Shaping a minibinder against a putative phage metallopeptidase

The surface this binder covers is a patchwork of loops and helical stretches, where leucine, isoleucine, valine and tyrosine side chains lie among acidic and polar ones. It belongs to a putative phage metallopeptidase domain-containing protein from a Saprospiraceae bacterium. The binder is a helical miniprotein of 73 residues. All the structures and binding effects described here are computed, not measured.

The target sequence: MKRITLLFLLVSLLLSCTKDNDIVDSTLQRYLDDFQDEASKRGFKVNYETKKIEARLELHDNNANLGWCTYNSDRPNAITINSIYWDVLNALEKEKLIFHELGHCVLNRPHYDVTRTDGKCISIMHSGQACSDDYNETSRSRYLDELFFR

The starting binder: MPKTPEQYNPKEFPEFFKEGLEKAKKSDPEKKKKAIEILRRMLFAAIEFEETGDPKALEAIDKLEKEVIELLK

Co-folded model of the target and the binder:
Amino acid sequence: MKRITLLFLLVSLLLSCTKDNDIVDSTLQRYLDDFQDEASKRGFKVNYETKKIEARLELHDNNANLGWCTYNSDRPNAITINSIYWDVLNALEKEKLIFHELGHCVLNRPHYDVTRTDGKCISIMHSGQACSDDYNETSRSRYLDELFFR
Amino acid sequence: MPKTPEQYNPKEFPEFFKEGLEKAKKSDPEKKKKAIEILRRMLFAAIEFEETGDPKALEAIDKLEKEVIELLK
Repeated sequence: MKRITLLFLLVSLLLSCTKDNDIVDSTLQRYLDDFQDEASKRGFKVNYETKKIEARLELHDNNANLGWCTYNSDRPNAITINSIYWDVLNALEKEKLIFHELGHCVLNRPHYDVTRTDGKCISIMHSGQACSDDYNETSRSRYLDELFFR
Repeated sequence: MPKTPEQYNPKEFPEFFKEGLEKAKKSDPEKKKKAIEILRRMLFAAIEFEETGDPKALEAIDKLEKEVIELLK
């Protein structure tokens, strides 16, 4: 009886460990799926089986930073979203934030701060939150064309 | 909350924001909706101030802070 109980505990621990290796917060999963879909519409294949990504909501209380990408050599790249601010963003603001970080972590894009002559951003890879109000239902497709076709 | 750019402490903003959000989540649906919109506007003003130093962005933060405090009273 003691050996059977110990074996059961060891199996439970092993199952727990295997589940911790692919961490995408369920709140963020939809945006990763949407990114893959928008890429596919434009003929660009995003394969999360070969380019694994971690995505987490974490509390960071030291500034107004919304999120970032962490590049890694020996483990998946990771997107971190500051959980303090997530719930106040609207749907397109959330999408832009996640797509910007996936632009870093999946597409290896740096910031692109060039603006149009009218002052609007060319890219959602612009640094900071400049032009956040210009990412809307009308302009969305043009921003995503630039993200994937450039 | 500081009233001048030199008095602004970016570490105090997240604490205020978190407290405001917690109070908003406990409010009735209409008050919650209004409070979340005020907090959103305040967040983007804080980002603008941290990026540019524009004193008008700081004025917006201060005004929106007073609005959300009054709403969630």

In the starting model, the binder's first helix lays Phe13 and Phe17 against a target patch formed by Ile84, Tyr85 and Val88, while its Pro14 meets the target loop running from Asp61 to Asn63. The second helix brings Arg40, Leu43, Phe44 and Ile47 to a region that includes the target's Leu66, Leu89, Glu93 and Gln129. At each step, a script makes substitutions in the best design so far, called the parent sequence.

What would you expect p.Leu21Arg and p.Leu43Phe together to do to binding, if anything? They are predicted to weaken it greatly. In the parent sequence, Leu21 on the first helix only grazes the target's Ile84 and Val88, while Leu43 rests against the target's Leu66 and Tyr85. The variant has no reliable placement on the target. A new charge near a greasy patch could be responsible, as could a bulkier ring, and this step cannot separate them. Neither is kept.

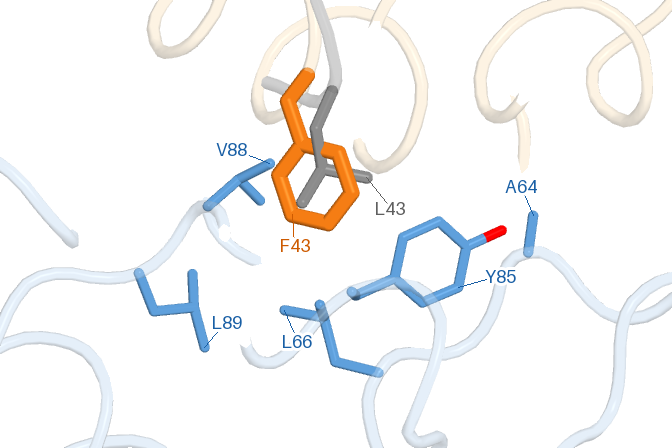
The p.Leu43Phe substitution, with the old side chain in gray, the new one in orange, and target residues including Leu66 and Tyr85 in blue. Dashes in these pictures mark polar contacts in a single prediction; the text counts only contacts that most of the models share.

What would you expect if p.Arg40Glu were applied to the binder? Expect much weaker binding, so the arginine stays. Arg40 lies against the target's Val88 and forms a salt bridge with its Glu93. With glutamate there, no convincing complex emerges. The likely reason is that an attraction between opposite charges becomes a repulsion between two acids.

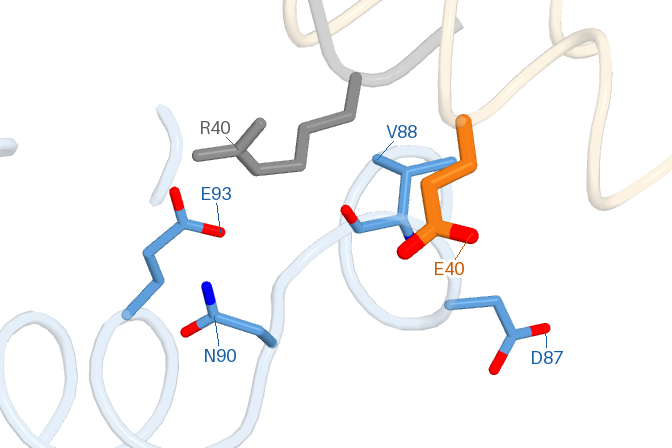
The p.Arg40Glu substitution beside target Asp87, Val88, Asn90 and Glu93.

How does the p.Leu43Glu variant stack up against the parent sequence? It falls far behind in predicted binding and is dropped. Leucine offers a nonpolar surface to the target's Leu66 and Tyr85, whereas the glutamate variant cannot be placed with confidence. Burying a carboxylate means stripping away its water, and these neighbors probably offer little in return.

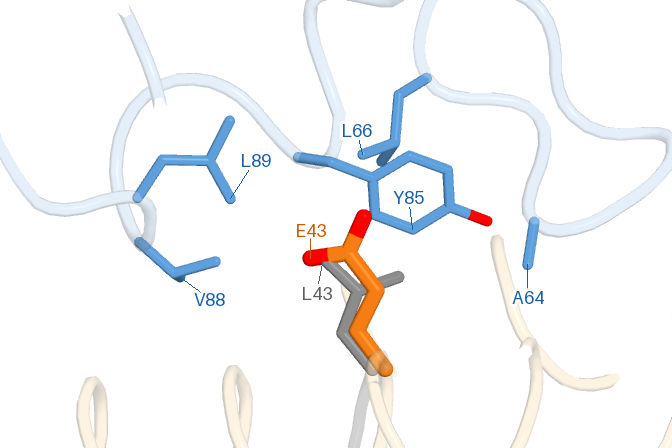
The p.Leu43Glu variant laid onto the earlier design's pose, near target Leu66, Tyr85 and Leu89.

After p.Phe17Gly and p.Glu51Leu, does binding go down, go up or stay level? The prediction is that it goes down sharply, and both are discarded. Phe17 spans the target's Ile84, Tyr85 and Val88, while Glu51, on the second helix, touches the target's Gly128 and hydrogen bonds to the backbone of its Gln129. Glycine removes the ring and tends to loosen helices, and a leucine side chain cannot make that hydrogen bond. Either could explain why the model finds no dependable binding arrangement.

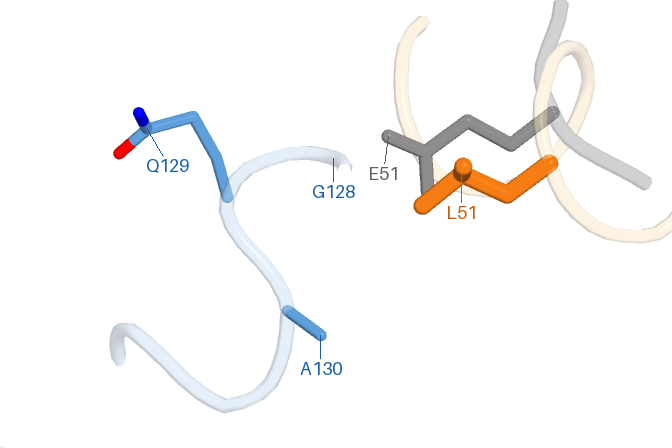
The p.Glu51Leu substitution near target Gly128, Gln129 and Ala130.

What, if anything, should p.Lys18Met do to the strength of binding? It should strengthen it, according to the model. Lys18, on the first helix, just brushes the target's Leu59, but methionine settles against the target's Ile84. The binder's Phe13 and Ile47 also gain contact with target Ala64. A flexible, uncharged side chain plausibly extends the hydrophobic patch beside Phe17. Met18 joins the parent sequence.

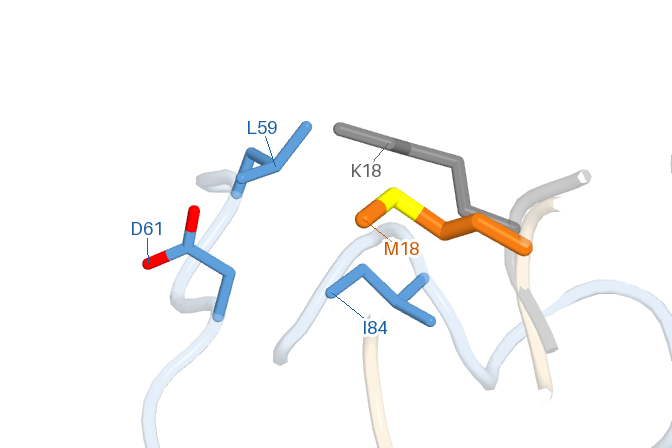
The p.Lys18Met substitution with target Leu59, Asp61 and Ile84.

What would happen if the binder carried p.Phe17Lys? Expect a large loss of binding. The ring that covers the target's Ile84, Tyr85 and Val88 gives way to a charged chain, and the variant has no trustworthy docked position. Lysine is comfortable in helices, so the trouble probably lies in losing nonpolar packing and putting a charge in its place. Phe17 stays.

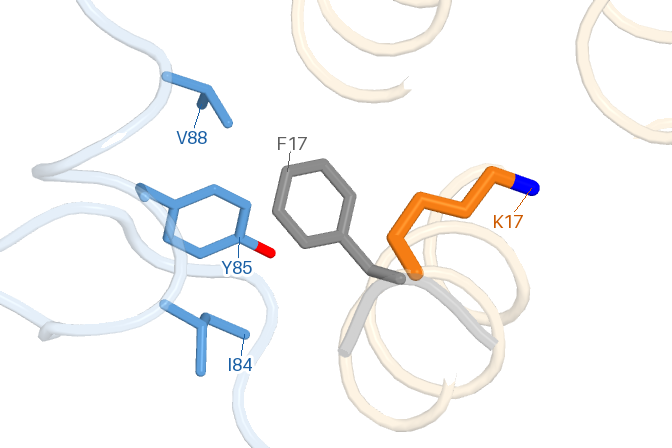
The p.Phe17Lys substitution facing target Ile84, Tyr85 and Val88.

How does a variant with p.Glu15Lys and p.Asp62Asn compare with the parent sequence? It comes out ahead in predicted binding, and both substitutions are carried forward. Neither binder position 15, on the first helix, nor 62, on the third, holds a steady contact with the target before or after. Elsewhere, Phe44 gains the target's Ser132 and Ile47 its Gly128, while Lys25 loses a salt bridge to target Asp87. These contacts do not clearly explain the gain. Making the binder less negative may suit an acidic surface, though neither substitution can be credited alone.

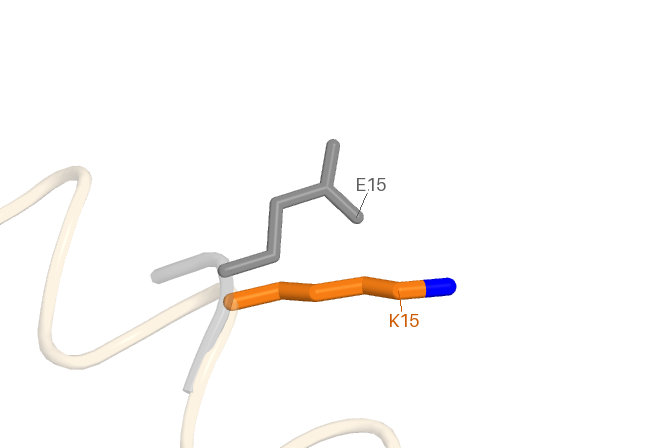
The p.Glu15Lys substitution, with no target residue close enough to be drawn.

Which way does binding go after p.Phe44His, if it moves at all? It is predicted to go down, so the phenylalanine remains. Phe44 nestles among the target's Leu89, Glu93, Gln129 and Ser132. Histidine trades that packing for a hydrogen bond to Glu93. The smaller, more polar ring apparently recovers less through that bond than it gives up in surface contact.

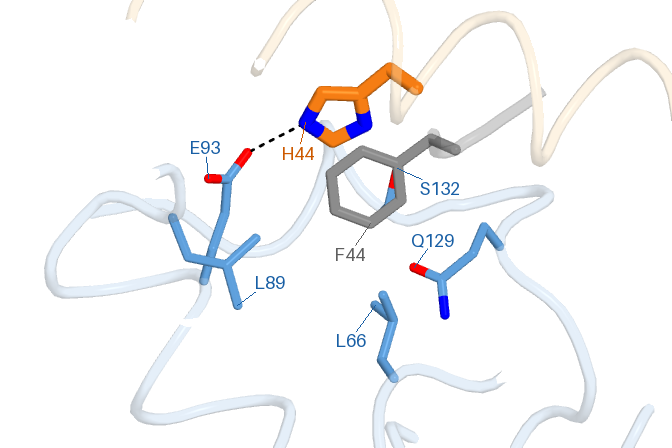
The p.Phe44His substitution among target Leu89, Glu93, Gln129 and Ser132.

What would you expect p.Lys11His and p.Pro14Thr to do to binding? Next to nothing, the prediction says. On the first helix, Lys11 touches the target's Asn62 and shares a backbone hydrogen bond with it, whereas His11 touches target Asp61 and bonds to its backbone. Pro14 lies along the target's Asp61, Asn62 and Asn63, while Thr14 meets its Asp61 and Ile84 and hydrogen bonds to its Tyr85 and the backbone of Asn63. The binder's Ile47 also loses target Gly128. The new hydrogen bonds may only repay the cost of displacing water, and the parent sequence is unchanged.

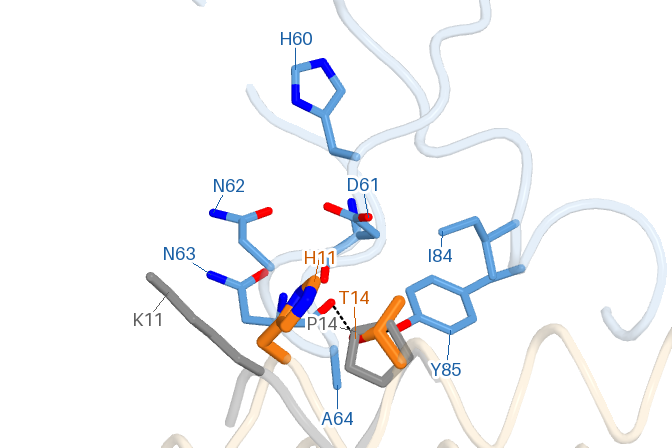
The p.Pro14Thr and p.Lys11His substitutions near target Asp61, Asn62, Asn63, Ile84 and Tyr85.

What would you expect if p.Pro14Ala were applied? Expect stronger binding. Of proline's contacts with the target loop, alanine keeps only Asp61. However, the binder's Pro10 now reaches target Asn62, and Lys11 lies against target Asp61 with a hydrogen bond between their backbones. Phe13 loses the target's Ala64, and Ile47 its Gly128. A small residue that favors helices may let the start of this helix sit better against the loop. Ala14 enters the parent sequence.

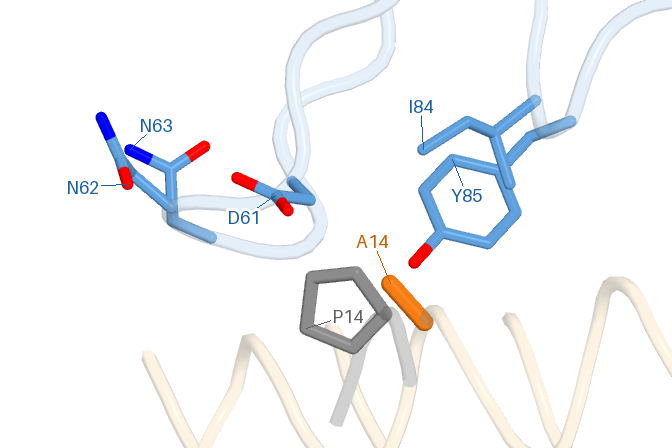
The p.Pro14Ala substitution beside target Asp61, Asn62, Asn63, Ile84 and Tyr85.

How does p.Lys25Asn measure up to the parent sequence? The two are roughly level in modelled binding, and the lysine is retained. In the current parent's model, Lys25 on the first helix again forms its salt bridge with target Asp87, while asparagine makes no lasting contact. That bridge seems to contribute little, as is common for charge pairs that water can reach.

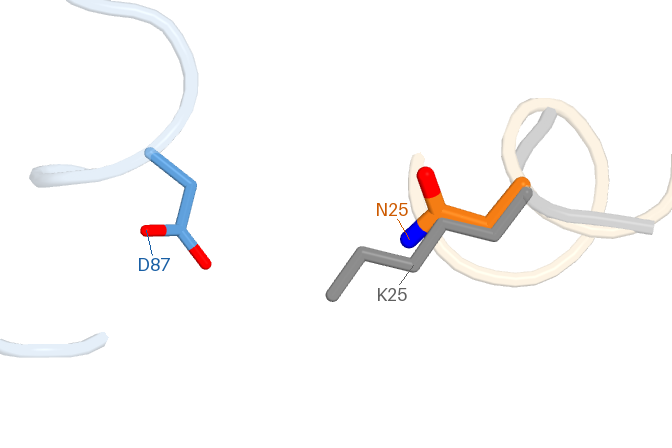
The p.Lys25Asn substitution opposite target Asp87.

With p.Ala14Leu and p.Met18Ile, does binding fall, rise or hold? It is predicted to fall steeply, and neither is adopted. Both new side chains touch more of the target: Leu14 adds its Asn62, Asn63 and Tyr85 to Asp61, and Ile18 adds its Asp61 to Ile84. Yet Pro10 loses target Asn62, and Lys11 loses both its packing and its backbone hydrogen bond with target Asp61. Leucine may wedge the helix away from the loop, though the branched isoleucine could share the blame.

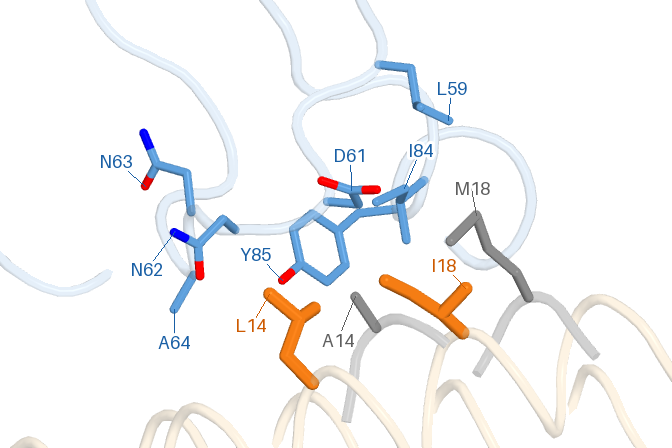
The p.Ala14Leu and p.Met18Ile substitutions with target Asp61, Asn62, Asn63, Ile84 and Tyr85.

What is p.Arg40Ser likely to do to the strength of binding? Weaken it severely, by the model's estimate, so it is set aside. Arginine's contacts with the target's Val88 and Glu93 disappear, and the binder adopts a different pose in which Ser40 meets the target's Ala64 and Tyr85. This suggests that the long, charged side chain helps fix where the second helix sits.

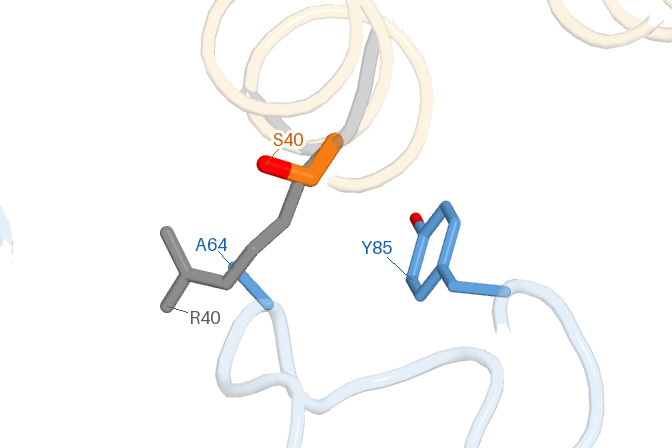
The p.Arg40Ser substitution, with the old binder laid onto the new pose, near target Ala64 and Tyr85.

What would you expect from a binder carrying p.Arg40Val? Expect far weaker binding. Valine still touches the target's Val88 but cannot pair with its Glu93. Other contacts go too: Phe17 with target Ile84, Lys25 with target Asp87, and Ile36 with target Val88. With glutamate, serine and valine all faring badly, this position appears to need arginine's reach and positive charge, and Arg40 stays.

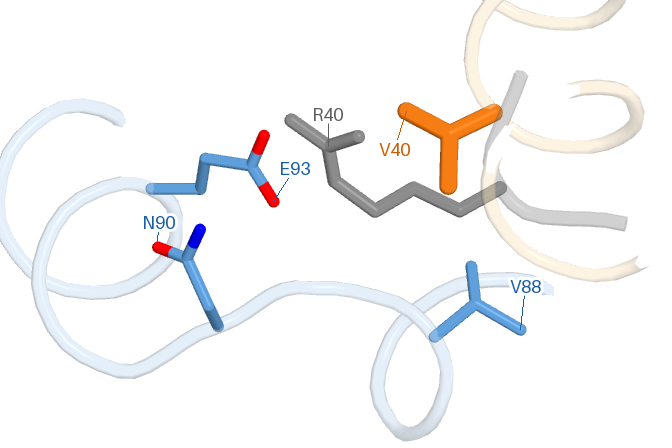
The p.Arg40Val substitution beside target Val88, Asn90 and Glu93.

How does p.Leu43Phe on its own stack up against the parent sequence? It trails far behind in predicted binding and is not kept. Phenylalanine touches the target's Leu66 and Tyr85 just as leucine does, but the surrounding interface shifts. The binder's Tyr8, Phe13 and Glu50 pick up target Asn63, while Phe13 leaves target Tyr85, Pro10 leaves target Asn62, and Lys11 loses its backbone bond to target Asp61. The ring is probably too bulky to fit without disturbing the first helix.

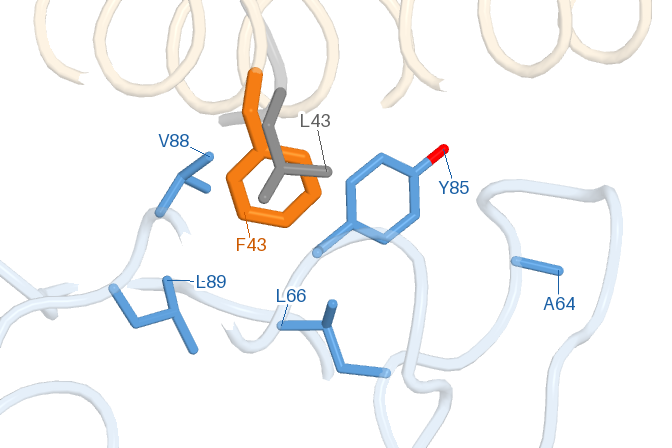
The p.Leu43Phe substitution among target Ala64, Leu66, Tyr85, Val88 and Leu89.

After p.Phe13Ala, does binding go down, go up or stay put? It goes down in the prediction, so Phe13 is retained. The ring leans on the target's Tyr85, whereas alanine has no consistent target contact. The contact between Pro10 and target Asn62 is also lost, along with the backbone bond between Lys11 and target Asp61. The ring may therefore help steady this end of the helix against the loop.

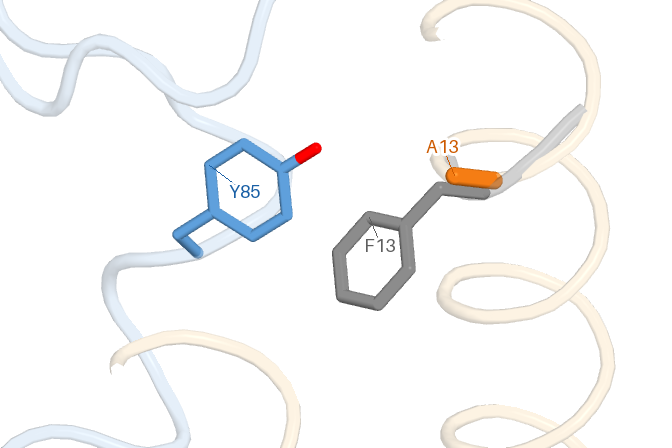
The p.Phe13Ala substitution next to target Tyr85.

The best design overall carries p.Pro14Ala, p.Glu15Lys, p.Lys18Met and p.Asp62Asn. Its predicted binding is far better than that of the starting binder, and its interface is modelled with confidence.

The final sequence: MPKTPEQYNPKEFAKFFMEGLEKAKKSDPEKKKKAIEILRRMLFAAIEFEETGDPKALEAINKLEKEVIELLK

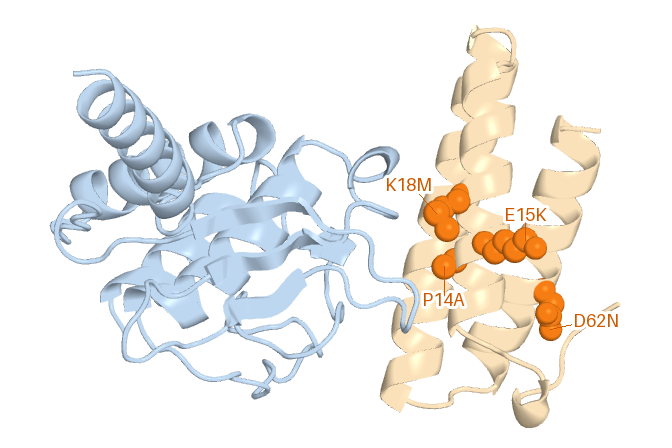
The whole final complex, with the target in pale blue, the binder in pale orange, and the side chains that differ from the start as orange spheres.

For this target, the predictions favor a closely fitted hydrophobic face with a charged anchor. On the binder, that means aromatic rings at positions 13 and 17 over the patch around target Tyr85, leucine at 43 against target Leu66 and Tyr85, phenylalanine at 44 beside target Leu89, and arginine at 40 reaching target Glu93. They also favor methionine at 18 against target Ile84 and a small alanine at 14, which accompanies a backbone hydrogen bond from Lys11 to the target's loop. Less negative charge at binder positions 15 and 62, tested only as a pair, appears helpful, while the salt bridge from Lys25 looks dispensable.

The predictions argue against putting charge at binder position 17 or 43, enlarging Leu43, shrinking Phe13, making position 44 more polar, or replacing Arg40 with a short or acidic residue. They also disfavor leucine at 14 combined with isoleucine at 18. On this surface, a side chain's extra contacts seem to be worth little if its neighbors lose their hold.